Student: The target is a bacterial Clan AA aspartic protease. The site combines strands bearing greasy side chains with loops carrying polar and charged ones, so a binder has to cover hydrophobic surface while satisfying the polar groups beside it. Our binder is a nanobody, numbered sequentially along its chain.

The target is: MISGFVSSHDEAIIELNVRGPGSRSLSVEAVIDTGFNRSLTLPHDQIEILGLEWRSRGQALLADGTVSVFDVYDATVDWNGEQRSLEIHEADSTPLVGMELIKGYELRIQVTEGGAVTLERLS

The starting nanobody is: QVQLQESGGGLVQAGDSLRLSCAASGRIPSNFHGGWFRQAPGKEREFVAASTATIKYADSVKGRFTISRNNAKNTVYLQMNSLKPEDTAVYYCVALEFLAYLPDGGRAYEIYWGQGTQVTVSS

A model of the two together, with the target as the first chain:
């Protein structure tokens, strides 16, 4: 079971350990966002600290109608007592946990400041 | 992954109207976000219209083009009225998936490109 809390800004927060090459790791606070379909975003500085291996590049449409590029990296996370390989999408914003990473879990959120957030494996 | 198929392109006279359609299949979100880009001969691909949480148009098409969608059919449309020779281009449908929040609070969307359909406007 993974546990977290609801912040003063009404966001569901969990903490996870992200691992890079050479025994590098970082504890990351991330917002669970059910509108994000991938696994995890990290800002550039955290990707650099972890030394993550580049995988690919995508294109994004920005609010002003321009097209920008973003990079995708490989990482391993500590997830419910196991190590799990996943893709990191680079974004210079608060890290997001998406539906791909929480697939197979029941998400419960007590939506009030300091409320419990739990992810429990369905099987 | 999403698959996109444009239709409705062709050869028309200046002042005519055309309606482009884009059908999405495969892995499609329940709230399909879509848009249109175009590429004229010898020019870079340019933004035309997007339907996400809001509707946005390029200045060059405002008042002449209308984007719409039918979520039940996973289809996005571009109604193009009062066509001009400078509207001649390959028109690309795009699917847009939420990727991240920008530092200014706006949203970035990952772009998935269609194959394109030719629109030719003769004088």
């Amino acid at each position: 079971m993974i546990s977290g809390f609801v912040s003063s800004h009404d966001e569901a927060i969990i903490e996870l350990n992200v691992r890079g090459p050479g025994s590098r790791s970082l504890s990351v606070e991330a917002v669970i966002d059910t509108g994000f379909n991938r696994s995890l975003t990290l800002p550039h500085d955290q990707i650099e600290i972890l030394g993550l291996e580049w995988r690919s590049r995508g294109q994004a449409l920005l609010a002003d109608g321009t097209v920008s590029v973003f990079d995708v990296y490989d990482a391993t996370v500590d997830w419910n007592g196991e190590q799990r390989s996943l893709e990191i999408h680079e974004a210079d914003s608060t890290p997001l946990v998406g539906m791909e990473l929480i697939k197979g879990y029941e998400l419960r959120i007590q939506v009030t400041e300091g409320g419990a957030v739990t992810l429990e494996r369905l099987s | 992954q999403v698959q996109l198929q444009e239709s409705g392109g062709g050869l028309v006279q200046a002042g005519d109207s055309l309606r482009l359609s884009c059908a999405a299949s495969g892995r499609i979100p329940s709230n399909f976000h879509g848009g249109w880009f175009r590429q004229a001969p010898g020019k870079e691909r340019e933004f035309v219209a997007a339907s996400t949480a809001t509707i946005k148009y390029a200045d060059s098409v405002k008042g002449r083009f209308t984007i719409s969608r039918n979520n039940a059919k996973n289809t996005v449309y571009l109604q193009m009225n009062s066509l001009k020779p400078e509207d001649t281009a390959v028109y690309y449908c795009v699917a847009l998936e939420f990727l991240a929040y920008l530092p200014d609070g706006g949203r970035a969307y990952e772009i998935y490109w269609g194959q394109g359909t030719q629109v030719t406007v003769s004088s």

Tutor: Every structure and binding effect here is predicted, and none is measured. Each step mutates the best binder so far, the template, and is compared with it.

Student: Binder Ala50 grazes target Leu61, and Phe98 in CDR3 rests on target Phe36 and Leu96. Does A50M+F98G strengthen binding?

Tutor: No, predicted binding gets far weaker. Met50 still only grazes target Leu61, Gly98 hardly reaches target Gly35 and Asn37, and binder Phe47 leaves target Leu61 and Gly65. New polar contacts elsewhere do not compensate. Glycine may loosen CDR3, but either mutation could be responsible.

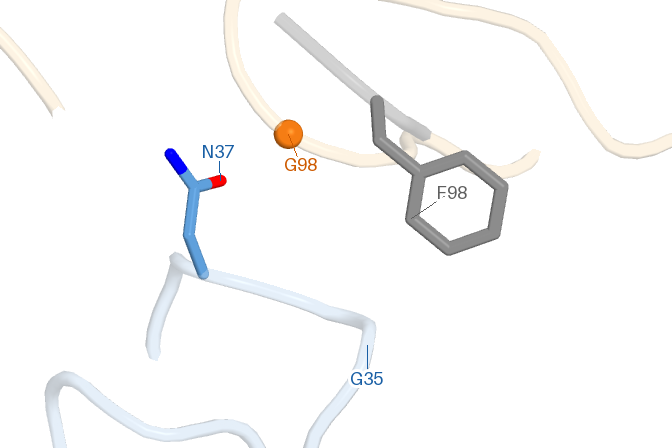
F98G near target Gly35 and Asn37, with the old binder overlaid on the new pose, the old side chain gray, the new residue orange and the target blue. Dashes in these pictures mark polar contacts in a single prediction; the text follows the consensus of the predictions, so the two can differ.

Student: Ile28 and His33, in CDR1, have no steady target contact. Does I28V+H33Y weaken the interaction?

Tutor: No, the modelled interaction tightens, and this becomes the template. Neither new residue contacts the target steadily, but CDR3 shifts. Binder Phe98 trades target Phe36 and Leu96 for Asn37. Binder Leu99 leaves target His89, meets Arg38 and forms a backbone hydrogen bond with Asn37. The benefit is probably indirect.

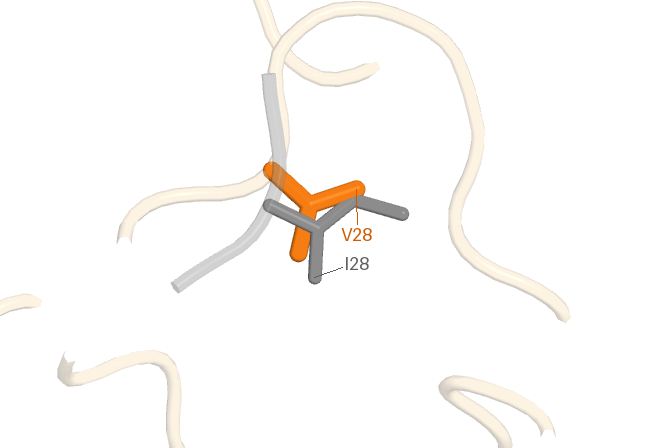
I28V, with the old binder overlaid on the new pose and no target residue close enough to draw.

Student: Binder Phe98 now lies against target Asn37 and hydrogen-bonds through its backbone to Arg38, while binder Ala100 touches target Phe36. After F98R+A100S, does the nanobody bind more or less avidly?

Tutor: Less avidly, the prediction suggests. Arg98 hydrogen-bonds to target Gly35 and Asn37, and Ser100 meets target Leu96. However, binder Leu99 and Tyr101 lose their backbone bonds to target Asn37 and Gly35, respectively. The new bonds seem a poor exchange for that pairing.

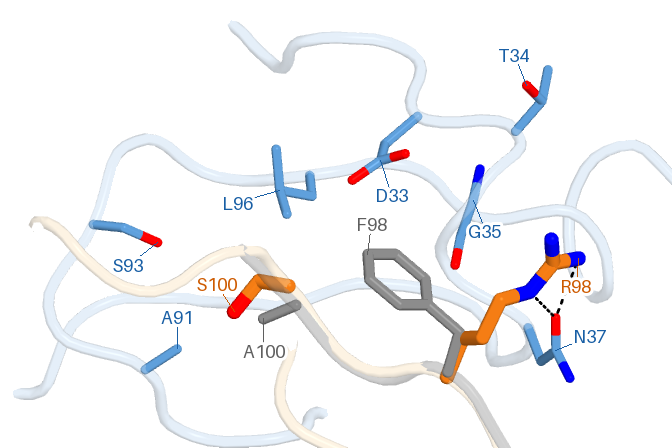
F98R+A100S near target Gly35, Asn37 and Leu96, with the old binder overlaid on the new pose.

Student: In CDR3, Tyr109 and Ile111 pair backbone to backbone with target Leu61 and Gln59, respectively. Ile111 also nestles among target Gln59, Ala60, Leu61 and Val67. How does Y109W+I111Y compare with the template in affinity?

Tutor: Its predicted affinity falls far short, and no reliable binding arrangement emerges. Larger rings may crowd the strand pairing, though neither mutation is tested alone.

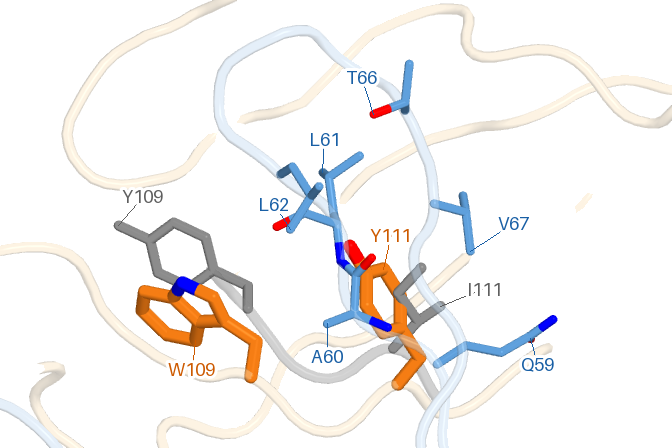
Y109W+I111Y overlaid on the template's pose, near target Gln59, Ala60, Leu61 and Val67.

Student: Lys56 in CDR2 lies against target Ala63 and Asp64. Binder Leu99, besides its backbone bond, touches target Arg38 and Phe70. Tell me plainly whether K56E+L99F helps or harms.

Tutor: It harms predicted binding. Glu56 has no steady contact, plausibly because target Asp64 repels it. Phe99 reaches target Phe36, Ala60, Phe70, His89 and Ala91, but loses the backbone bond, and binder Ala100 and Tyr101 lose packing. The ring may displace the loop.

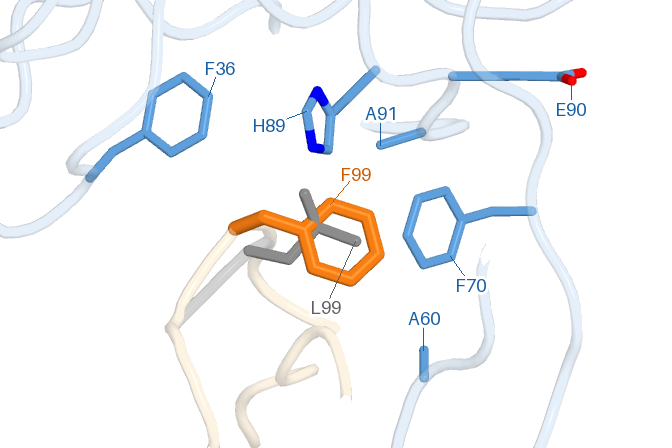
L99F among target Phe36, Ala60, Phe70 and His89, with the old binder overlaid on the new pose.

Student: Binder Phe98 sits against target Asn37, and Arg107 in CDR3 skims target Leu61, Leu62 and Ala63. Does F98L+R107H strengthen binding?

Tutor: No, computed binding gets weaker. His107 skims the same residues. Leu98 makes a backbone hydrogen bond to target Asn37 but lacks the ring's packing, and binder Ala100 leaves target Phe36. Those losses may explain the decline.

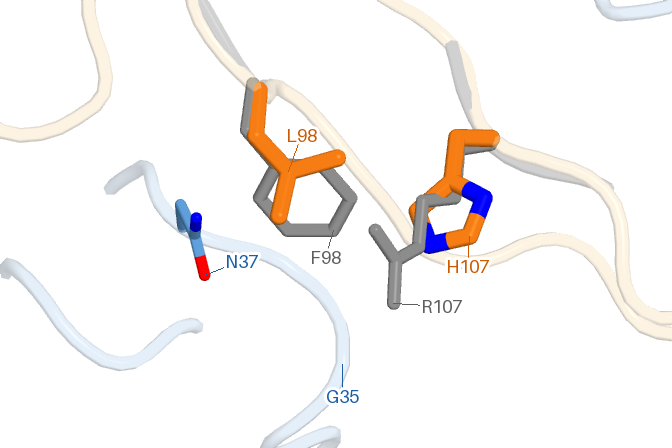
F98L+R107H, with target Gly35 and Asn37.

Student: Does F98Y+Y109F weaken the interaction? It changes the binder's ring on target Asn37 and its residue paired with target Leu61.

Tutor: Yes, it weakens the predicted interaction. Phe109 keeps the backbone pairing. Tyr98 touches target Gly35 and Asn37 and hydrogen-bonds to the Gly35 backbone, but loses the bond to target Arg38. That rearrangement seems the likelier cause.

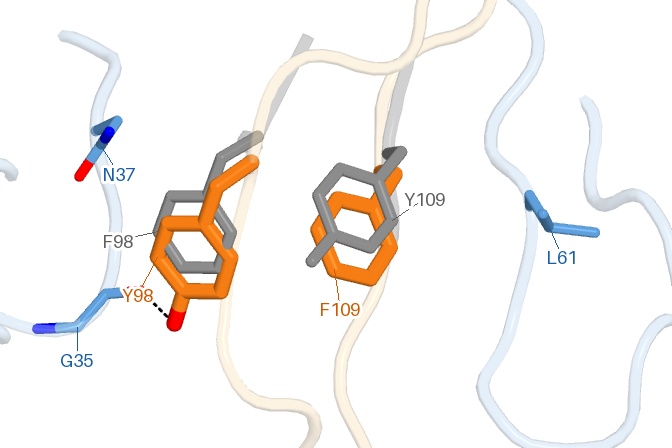
F98Y+Y109F, with target Gly35, Asn37 and Leu61.

Student: Neither Asn31 in CDR1 nor Ala53 in CDR2 touches the target steadily. After N31E+A53V, is binding more or less avid?

Tutor: More avid, by the prediction, so both mutations join the template. Glu31 and Val53 also lack steady contacts, which leaves the gain unexplained.

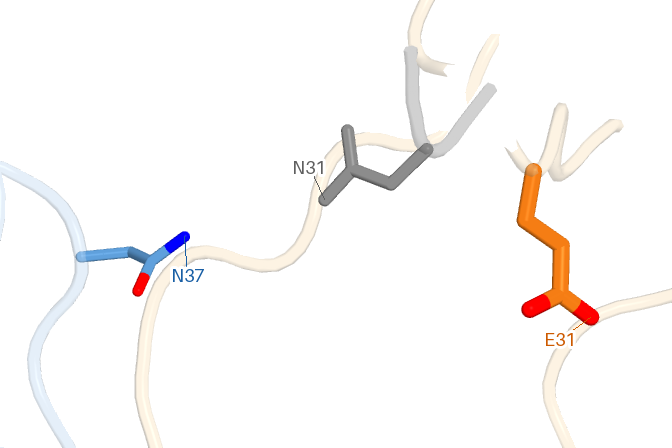
N31E, with target Asn37.

Student: Binder Glu110 forms a salt bridge with target Arg38 and leans on Phe70, while binder Ile111 sits on the strand around target Ala60. How does E110N+I111S compare with the template?

Tutor: It falls far short in expected affinity, with no trustworthy placement on the target. Asparagine removes the charge and serine removes hydrophobic bulk, and either loss could matter.

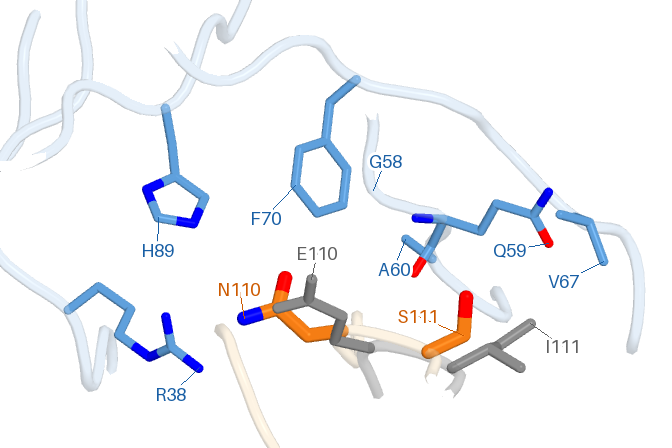
E110N+I111S, with target Arg38, Gln59, Val67 and Phe70.

Student: Binder Tyr109 and Ile111 hold the backbone of target Leu61 and Gln59. Does Y109I+I111E help or harm?

Tutor: It harms predicted binding greatly, and the complex cannot be modelled with confidence. Burying a carboxylate beside target Leu61 and Val67 is probably costly, although Ile109 may contribute.

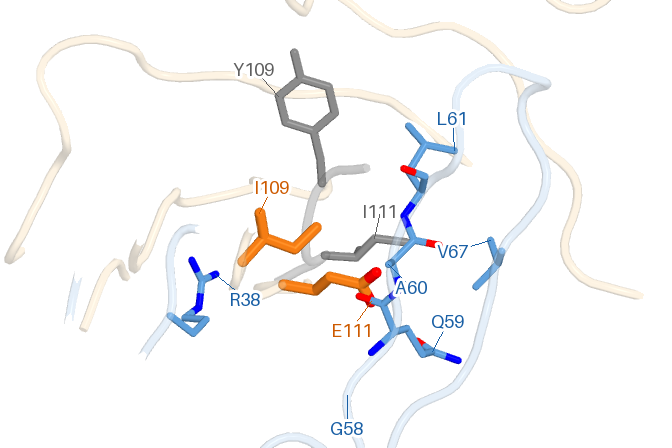
Y109I+I111E overlaid on the template's pose, near target Gln59, Ala60, Leu61 and Val67.

Student: Binder Arg107 only brushes target Leu61 to Ala63, whereas Ile111 fits closely against the target strand. Does R107L+I111S strengthen binding?

Tutor: No, predicted binding gets far weaker, again without a dependable pose. Losing Ile111 is common to all the variants that fail this way, which implicates it, though it never changes alone.

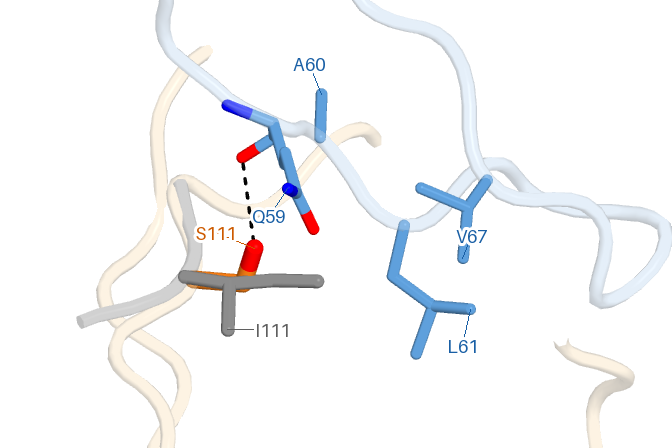
I111S, with target Gln59, Ala60, Leu61 and Val67.

Student: Val53 and Thr54 in CDR2 make no lasting target contact. Does V53S+T54Y weaken the interaction?

Tutor: Yes, the modelled interaction weakens. Ser53 and Tyr54 make no lasting contact either, so the interface offers no explanation.

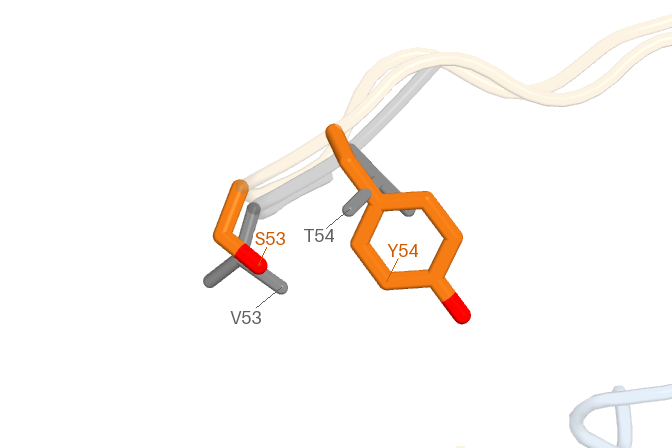
V53S+T54Y, with no target residue close enough to draw.

Student: Binder Phe98 engages target Asn37 and Arg38, and Gly106 in CDR3 just reaches target Ala63. After F98W+G106L, is binding more or less avid?

Tutor: Less avid, it seems from the prediction. Leu106 brushes target Ala63 and Asp64, and binder Arg107 gains a backbone bond to Ala63. Trp98 covers target Gly35 and Asn37 and bonds to the Gly35 backbone, while binder Tyr101 loses its own bond there. The indole may compete for that partner.

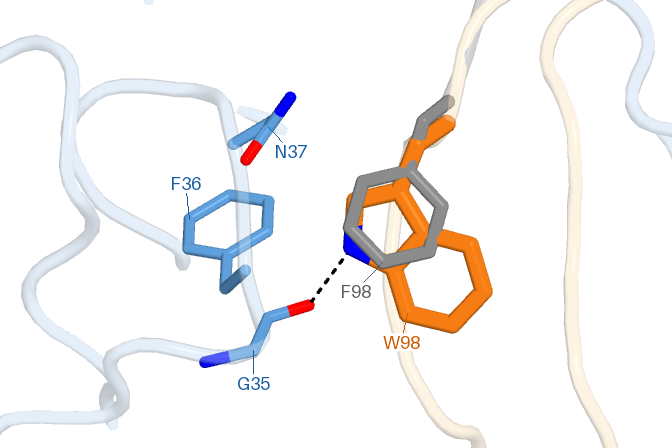
F98W, with target Gly35, Phe36 and Asn37.

Student: Glu97 in CDR3 forms a salt bridge with target Arg38, and binder Tyr109 pairs with target Leu61. How does E97D+Y109F compare in affinity?

Tutor: It matches the template closely in predicted affinity and is not carried forward. Both interactions persist, presumably because aspartate keeps the charge and backbone pairing needs no tyrosine hydroxyl.

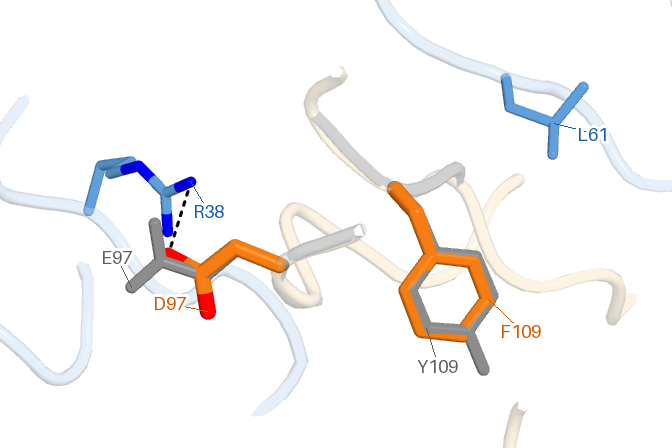
E97D+Y109F, with target Arg38 and Leu61.

Student: Binder Glu97 still bridges to target Arg38, and binder Gly106 grazes target Ala63. Tell me plainly whether E97D+G106S helps or harms.

Tutor: It helps predicted binding and becomes the template. Asp97 keeps the bridge, Ser106 still grazes target Ala63, and binder Leu102 leaves target Leu62, so contacts do not explain the gain. Serine might stiffen the loop, but it is not tested alone.

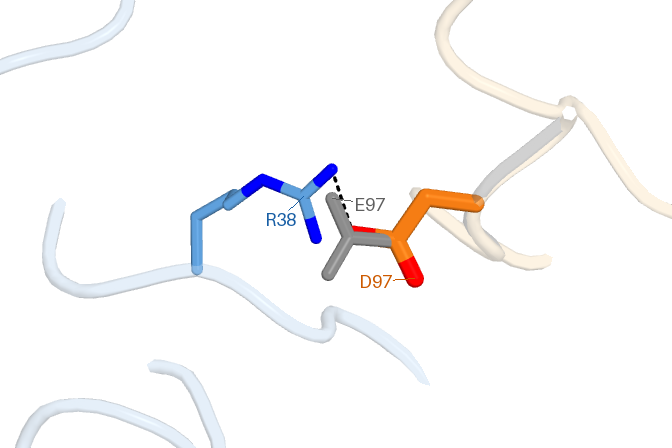
E97D, with target Arg38.

Student: Which design is best overall?

Tutor: The one carrying I28V+N31E+H33Y+A53V+E97D+G106S. It is predicted to bind far better than the start, with a confidently modelled interface.

Its sequence is: QVQLQESGGGLVQAGDSLRLSCAASGRVPSEFYGGWFRQAPGKEREFVAASTVTIKYADSVKGRFTISRNNAKNTVYLQMNSLKPEDTAVYYCVALDFLAYLPDGSRAYEIYWGQGTQVTVSS

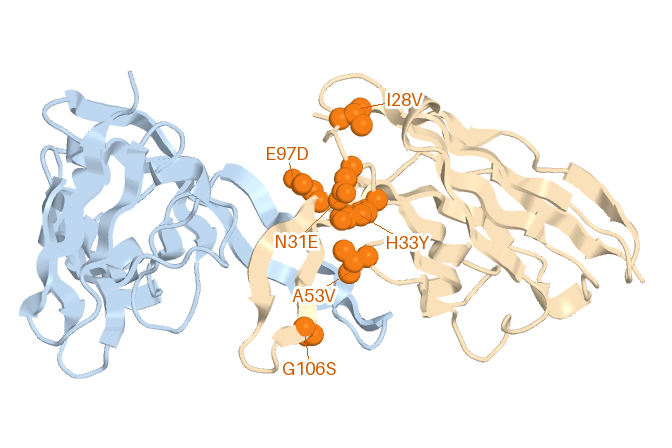
The whole final complex, with the target pale blue, the binder pale orange and the side chains that differ from the start as orange spheres.

Student: What does this target want from a binder?

Tutor: The predictions favor backbone pairing supported by well-fitting side chains. Binder positions 109 and 111 pair with target Leu61 and Gln59. Tyrosine or phenylalanine seems acceptable at 109, while 111 appears to need a branched hydrophobe like isoleucine. Binder Phe37, Phe47 and Leu96 also cover target Leu61, and binder Trp113 hydrogen-bonds to target Gln59.

At the target loop from Gly35 to Arg38, they favor binder Phe98, Leu99, Ala100 and Tyr101 with their backbone bonds intact. They also favor complementary charges: acids at binder 97 and 110 for target Arg38, and binder Lys56 near target Asp64.

They disfavor variants with small polar, charged or bulky residues at binder 111, any tested replacement of Phe98, and the pairing of an acid at 56 with a ring at 99. These are inferences, since the mutations come in pairs. The predicted gains come from keeping the core chemistry while making conservative changes or altering residues with little direct contact.